Biochemist: What surface does this nanobody cover on its target, a U-box domain-containing protein from Pentapetalae?

The target sequence is: MERNRENLAREGAVGGLIGYLSTAEIHKRSLAPMAMSAIENLLSVATAKDAIINHPSGVKAIVKMVFRVSDHQGSESAVNSLLLICSDSKSAREKAIVDGVLTQLLLLLQSQCNGRIKTKARMLLKLLRSMWNE

The starting nanobody is: QVQLVESGGALVQPGGSLRLSCAASGFTGSIKGARWYRQAPGKEREWVAGMLFPFLFTSYEDSVKGRFTISRDDARNTVYLQMNSLKPEDTAVYYCNVLGERSYWGQGTQVTVSS

The predicted pose of the binder on its target:
């Protein structure tokens, strides 16, 4: 079975980006916002989206980027990414809740982030609430 | 380690009330949400009510709205389903589902609504 080499390269990038974001001290990773933006961009590609959702740490890494004590850089990319994958995947929705997305959204909504980010956070909360009822 | 024990199921006449309990023990982290499901004989399990933390959102399946109330007692680590105005079609085994670090299910409690 032959695969597109471009798709395989994107799958490798997914693993590296998730690995970079998978740390207890994410606020110390100076490139974390850039890595999160790269994850968001990759979600436009179906094979990369599937790789992110199915990665053992993929959803968790994104959830950790929703709220960081250091700053809110990358928060919008994280919320956008979750809006996309949680709308399409019941598995991703449950993983996000298990990984603490609701607590992260509470912290983000109580923070000094800009109103655009708060609006998106509320949209994600509404989506997760409506999908819990299934 | 983690156990969910449902209780409170009984035989009750139409129009009656029951309160189901789902006592959680052995949890090492916070509870993220809780749901009640029910399964009538010969039917698929269906969602009945849900509650999400920390926002305390509650929601209900249309046929139970206004009659059933999901609630929580943090001090006892217990989730409840208050069921009022019970009807024969509410007859089912009721299961609680609690989401903590992972999803946990109880073994069920039988509710029978019959004359």
């Amino acid at each position: 079975m032959e695969r597109n080499r471009e798709n395989l390269a994107r799958e490798g990038a997914v693993g590296g980006l998730i690995g970079y974001l998978s740390t207890a001290e994410i606020h110390k990773r100076s490139l974390a916002p850039m890595a999160m933006s790269a994850i968001e961009n990759l979600l436009s590609v179906a094979t990369a989206k599937d790789a992110i959702i199915n990665h053992p740490s993929g959803v968790k890494a994104i959830v950790k980027m929703v709220f960081r004590v250091s700053d809110h850089q990358g928060s919008e990319s994280a919320v956008n990414s979750l809006l996309l994958i949680c709308s399409d995947s019941k598995s991703a929705r449950e993983k996000a809740i298990v990984d603490g997305v609701l607590t992260q959204l509470l912290l983000l909504l109580q923070s000094q982030c800009n109103g655009r980010i708060k609006t998106k956070a509320r949209m994600l909360l509404k989506l997760l609430r409506s999908m819990w009822n299934e | 380690q983690v156990q969910l024990v449902e209780s409170g199921g009984a035989l009750v006449q139409p129009g009656g009330s029951l309160r189901l309990s789902c006592a959680a023990s052995g949890f090492t982290g916070s509870i993220k949400g809780a749901r009640w499901y029910r399964q009538a004989p010969g039917k698929e399990r269906e969602w009945v009510a849900g509650m999400l933390f920390p926002f305390l959102f509650t929601s209900y399946e249309d046929s139970v709205k206004g009659r059933f109330t999901i609630s929580r007692d943090d001090a006892r680590n217990t989730v409840y389903l208050q069921m009022n105005s019970l009807k024969p079609e509410d007859t089912a085994v009721y299961y609680c589902n609690v989401l903590g670090e992972r999803s946990y299910w109880g073994q069920g409690t039988q509710v029978t609504v019959s004359s």

Structural biologist: It covers a largely helical patch, mixing hydrophobic and charged side chains, near the end of the target sequence. The complexes are models and the binding outcomes are predictions drawn from them, with nothing measured. Numbering runs sequentially along each chain, without an antibody scheme.

Biochemist: The first step is N to F at binder position 97, a CDR3 residue with no stable target contact. Does it bind more or less avidly than the start, our running best?

Structural biologist: About equally, by prediction, so the start stays. F97 reaches target W132, but binder R35 loses its salt bridge to target E94.

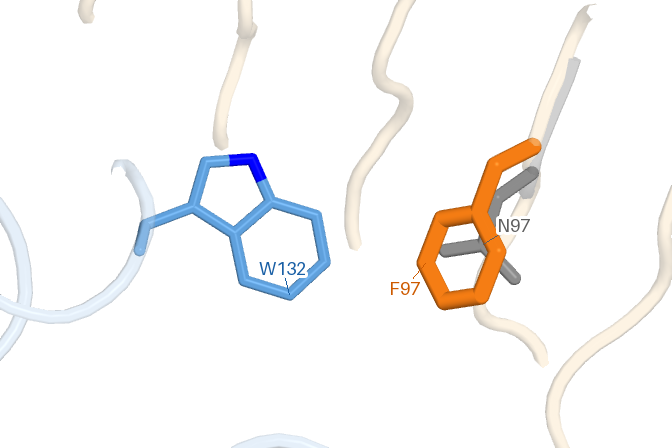
N to F at position 97 beside target W132, with the old side chain gray, the new one orange and target residues blue. Only one of the repeated predictions is pictured each time, with dashes for its possible hydrogen bonds; only those that persist from model to model count as bonds in the text.

Biochemist: Next is R to F at position 35 in CDR1, where arginine pairs with target E94 and lies against W132. Stronger or weaker?

Structural biologist: Far weaker in the prediction, with no reliable pose, so R35 stays. A rigid nonpolar ring probably cannot replace arginine's flexible reach and charged tip.

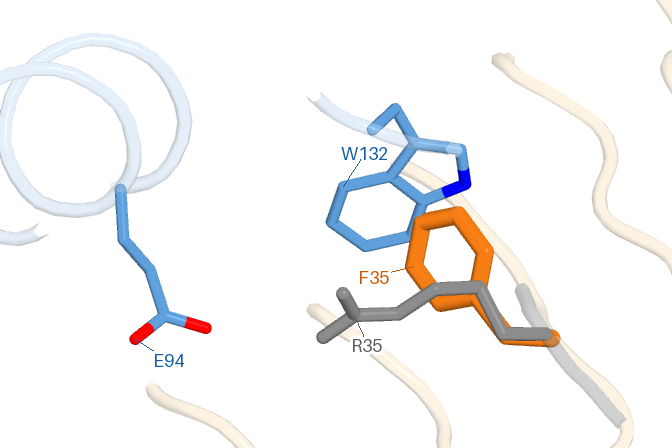
R to F at position 35, overlaid on the earlier pose, with target E94 and W132.

Biochemist: P54 in CDR2 rests on target L102. Does P to D at position 54 favour binding or disfavour it?

Structural biologist: The model disfavours it, and proline stays. No dependable pose emerges, but a carboxylate beside leucine plausibly sheds water without finding a partner.

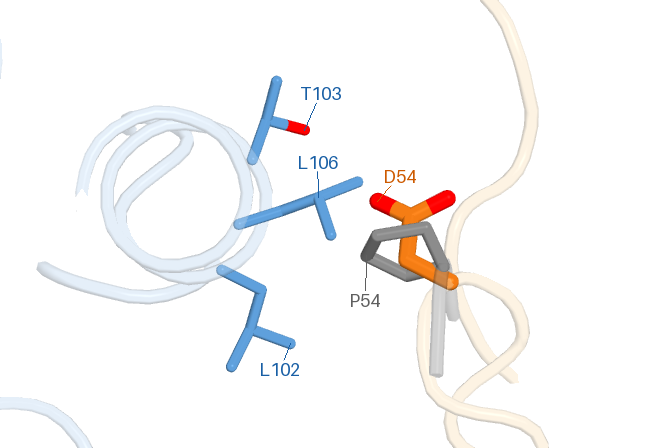
P to D at position 54, overlaid on the earlier pose, with target L102, T103 and L106.

Biochemist: Now L to R at position 52 with F to M at 57. L52 touches target L102 and W132, while F57 touches target L125 and R129. Tighter, looser or the same?

Structural biologist: Predicted to be far looser, without a convincing pose, so both are dropped. Burying a charge at 52 may be costly, though the mutations are not separated.

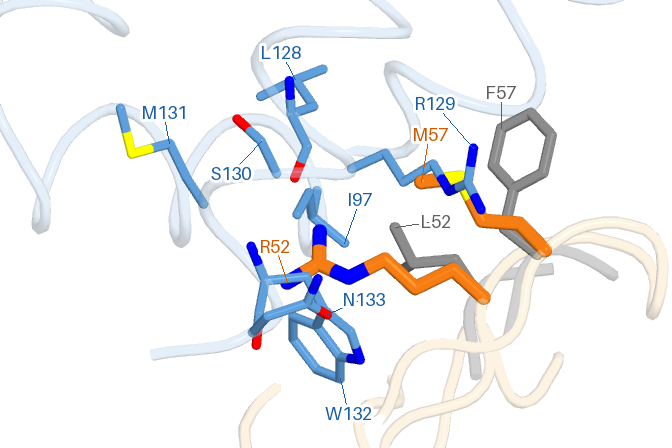
L to R at position 52 and F to M at 57, overlaid on the earlier pose, with target residues including R129 and W132.

Biochemist: G100 in CDR3 only grazes target V98. Does G to A at position 100 bind more or less avidly?

Structural biologist: More avidly in the model, making it the running best. Alanine still just grazes V98, and binder R35 loses its salt bridge, so contacts don't explain the gain. Alanine may stiffen the loop.

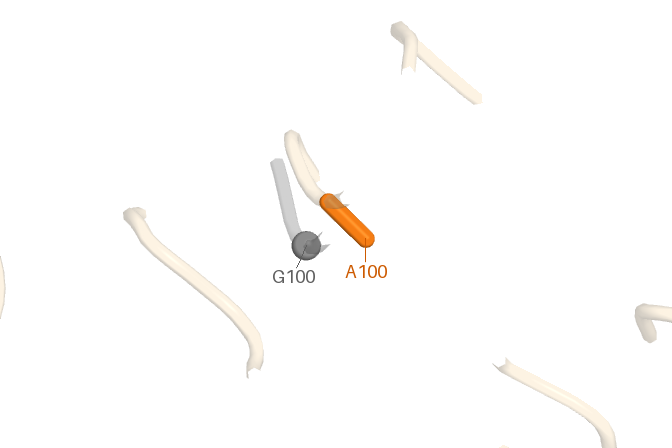
G to A at position 100, with no target residue near enough to draw.

Biochemist: Take F to I at position 55, where the CDR2 ring lies on target L102, L106 and L125. Stronger or weaker than the running best?

Structural biologist: Stronger, as computed, and it carries forward. I55 keeps those leucines and adds target R129, although contacts from binder P54 to target L106 and binder F57 to target L125 disappear. A compact branched side chain may fit this leucine patch better.

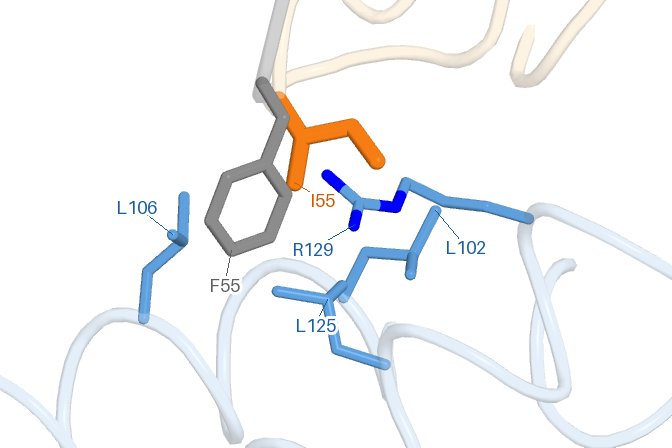
F to I at position 55 with target L102, L106, L125 and R129.

Biochemist: Then R to W at position 35 with L to I at 99. R35 now leans on target W132, and L99 in CDR3 meets target I97, V98 and W132. Does the pair favour binding?

Structural biologist: The prediction strongly disfavours it, and neither is kept. There is no trustworthy pose. Tryptophan's bulk or isoleucine's branching near the backbone could disturb the fit around target W132.

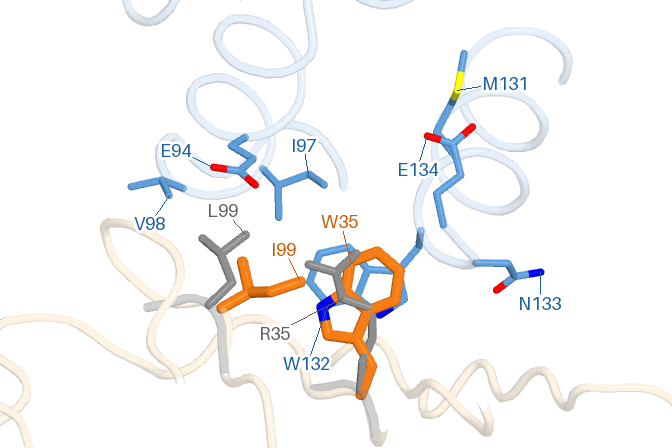
R to W at position 35 and L to I at 99, overlaid on the earlier pose, with target residues including I97, V98 and W132.

Biochemist: What is the verdict on R to T at position 35 alone, replacing that same neighbour of target W132?

Structural biologist: Far looser by prediction, with no settled pose, so arginine remains. Threonine is probably too short. Since the running best manages without the salt bridge, arginine's long, flexible shape may be what both small and aromatic replacements lack.

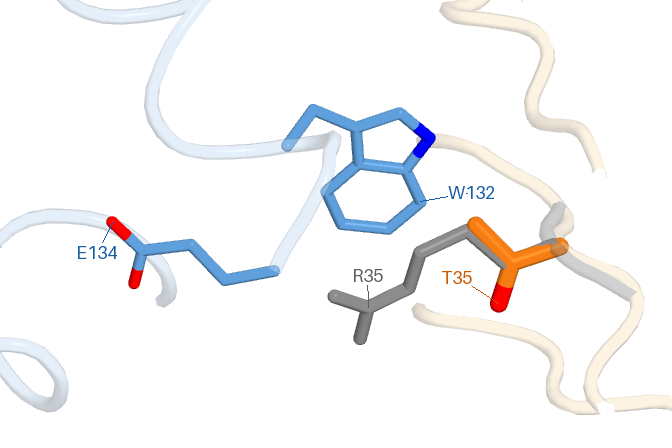
R to T at position 35, overlaid on the earlier pose, with target W132 and E134.

Biochemist: Next come K to Q at position 32 and F to Y at 57. K32 in CDR1 contacts target I97 and V98, and F57 contacts target R129. More or less avid?

Structural biologist: More avid, the model says, and both join the running best. Q32 retains only target I97. Y57 keeps target R129 and hydrogen-bonds to N133. The added hydroxyl could help, as could removing a charge beside hydrophobic residues, but the credit cannot be divided.

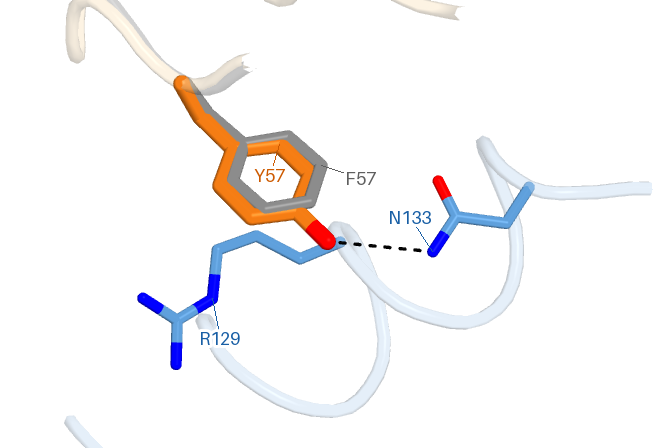
F to Y at position 57 with target R129 and N133.

Biochemist: Consider S to P at position 30 with P to A at 54. S30 in CDR1 has no lasting contact, and P54 sits on target L102. Stronger or weaker?

Structural biologist: Predicted stronger, so both carry forward. P30 makes no lasting contact either, and A54 still sits on target L102. The contacts leave this unexplained, though moving prolines may alter the loops' preferred shapes.

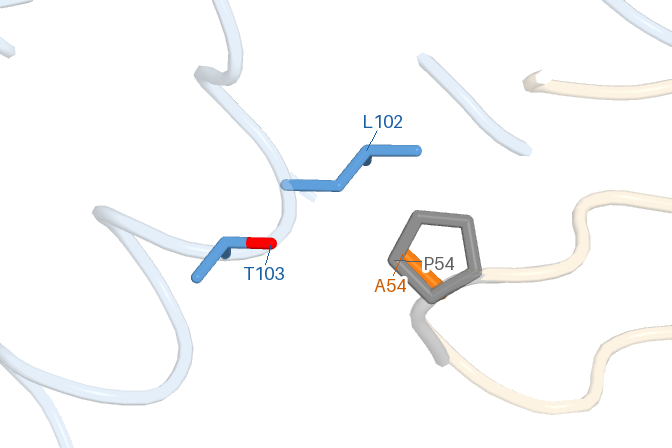
P to A at position 54 with target L102 and T103.

Biochemist: E101 in CDR3 brushes target V98. Does E to S at position 101 favour binding or disfavour it?

Structural biologist: Neither, it seems from the model, and the running best stands. Serine brushes V98 too, suggesting this charge contributes little.

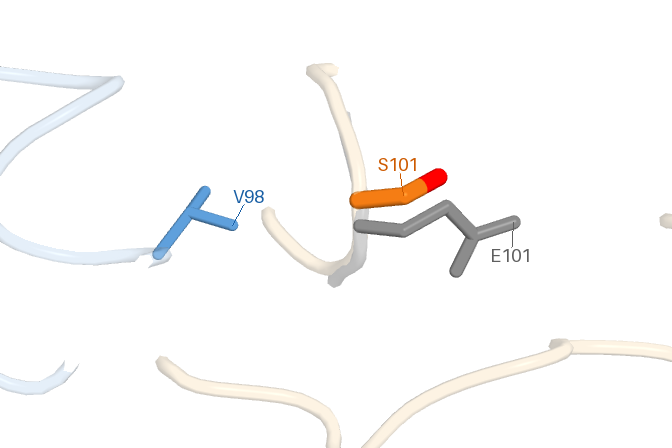
E to S at position 101 with target V98.

Biochemist: Give a verdict on G to S at position 50 with L to I at 99. G50 in CDR2 skims target W132, while L99 now contacts target E94, I97, V98 and W132.

Structural biologist: Much looser, as computed, so both are discarded. No reliable pose appears. Serine may crowd the tryptophan, or isoleucine may fit poorly. Both variants carrying I99 fare badly, but neither isolates it.

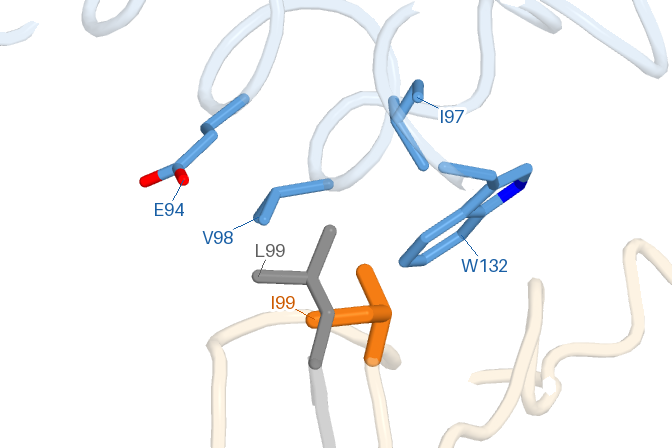
L to I at position 99 with target E94, I97, V98 and W132.

Biochemist: Now A to G at position 34 with L to W at 52. A34 makes a backbone hydrogen bond to target W132, and L52 lies against target L102, R129 and W132. More or less avid?

Structural biologist: Far less avid in the prediction, and neither stays. W52 keeps those contacts and adds target L128, but G34 hardly reaches W132. Binder M51 loses its backbone bond to that tryptophan, A54 leaves target L102, and I55 leaves target L106. The larger ring may wedge the surfaces apart, or glycine may loosen the backbone.

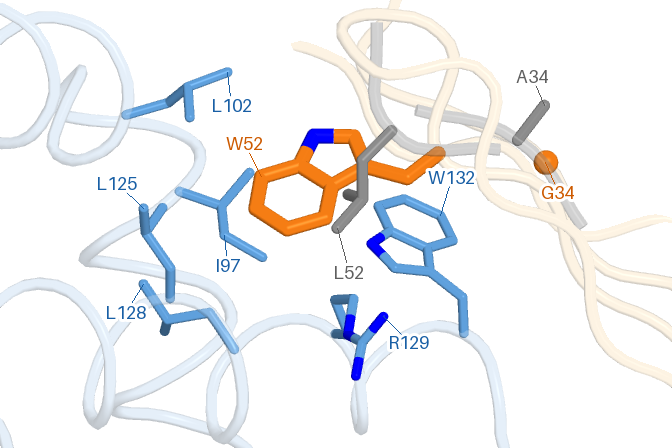
L to W at position 52 and A to G at 34, with target residues including L102, L128 and W132.

Biochemist: G29 in CDR1 has no persistent contact. Is G to F at position 29 stronger or weaker?

Structural biologist: Neither, it is modelled about on par, so glycine stays. F29 reaches target V98, perhaps too peripherally to matter.

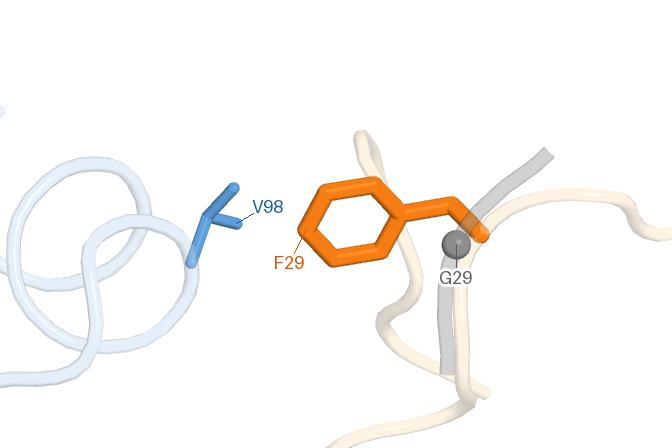
G to F at position 29 with target V98.

Biochemist: And G to S at position 29 with E to S at 101, where glycine has no regular partner and glutamate skims target V98? Does that favour binding?

Structural biologist: It makes little predicted difference, and neither is adopted. S29 finds no regular partner and S101 still skims V98, consistent with tolerant positions at the rim.

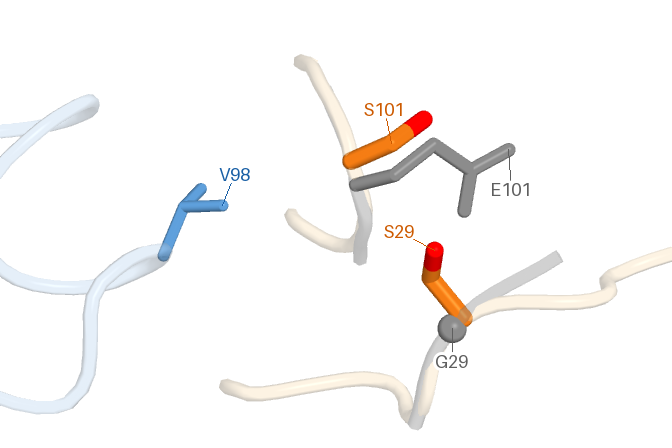
E to S at position 101 and G to S at 29, with target V98.

Biochemist: Take L to V at position 52 with I to F at 55. L52 touches target L102, R129 and W132, and I55 touches target L102, L106, L125 and R129. Tighter, looser or the same?

Structural biologist: Far looser by prediction, with no credible pose, so the running best holds. Restoring F55 undoes an earlier gain, and valine may leave a gap beside target W132, but their shares are unknown.

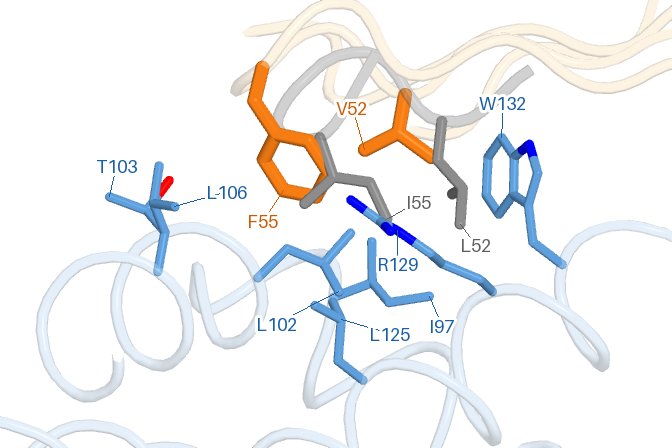
I to F at position 55 and L to V at 52, with target residues including L102, L106, L125 and W132.

Biochemist: Then F to Y at position 53 with E to R at 101. F53 in CDR2 lacks a stable contact, and E101 grazes target V98. More or less avid?

Structural biologist: About equally avid in the model, so neither is kept. Y53 finds no stable partner, R101 still grazes V98, and binder R35 loses its salt bridge to target E94, which the running best has regained. Charge at 101 again seems unimportant.

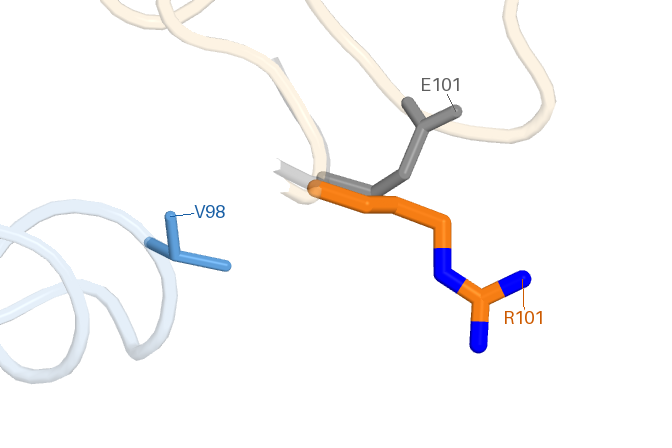
E to R at position 101 with target V98.

Biochemist: Which design is best overall?

Structural biologist: The one carrying P30, Q32, A54, I55, Y57 and A100. It is predicted to bind far better than the start, with a confidently modelled interface.

Its sequence is: QVQLVESGGALVQPGGSLRLSCAASGFTGPIQGARWYRQAPGKEREWVAGMLFAILYTSYEDSVKGRFTISRDDARNTVYLQMNSLKPEDTAVYYCNVLAERSYWGQGTQVTVSS

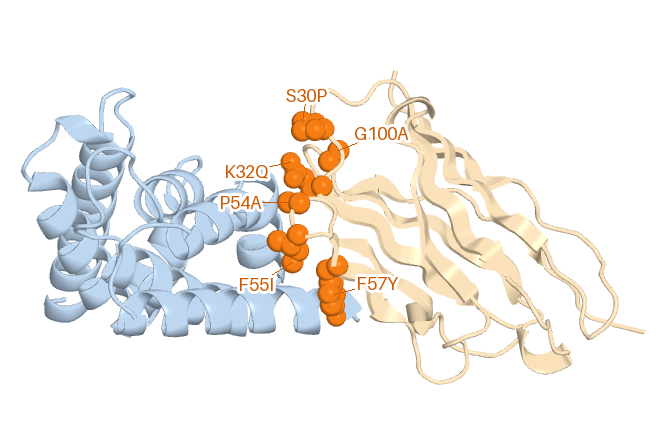
The whole final complex, with the target pale blue, the binder pale orange and side chains that differ from the start as orange spheres.

Biochemist: So what does this target want from a binder?

Structural biologist: The predictions favour a close fit around target W132, with backbone hydrogen bonds from binder A34 and M51, arginine at 35, and leucines at 52 and 99. The target's leucine patch prefers isoleucine to phenylalanine at binder position 55, with a small nonpolar neighbour at 54. Binder Y57 and S59 offer hydrogen bonds to target N133, while framework Y37 and W47 meet target E134. Alanine is favoured over glycine at binder position 100, whereas Q32 with Y57, and P30 with A54, are supported only as pairs.

On the binder, the predictions argue against aromatics or threonine at 35 and aspartate at 54. Paired mutations also caution against resizing or charging 52, isoleucine at 99, serine at 50 and glycine at 34. Extra aromatic contacts from 29 or 97 bring no clear predicted gain, so preserving the fit around the target's tryptophan and leucines comes first.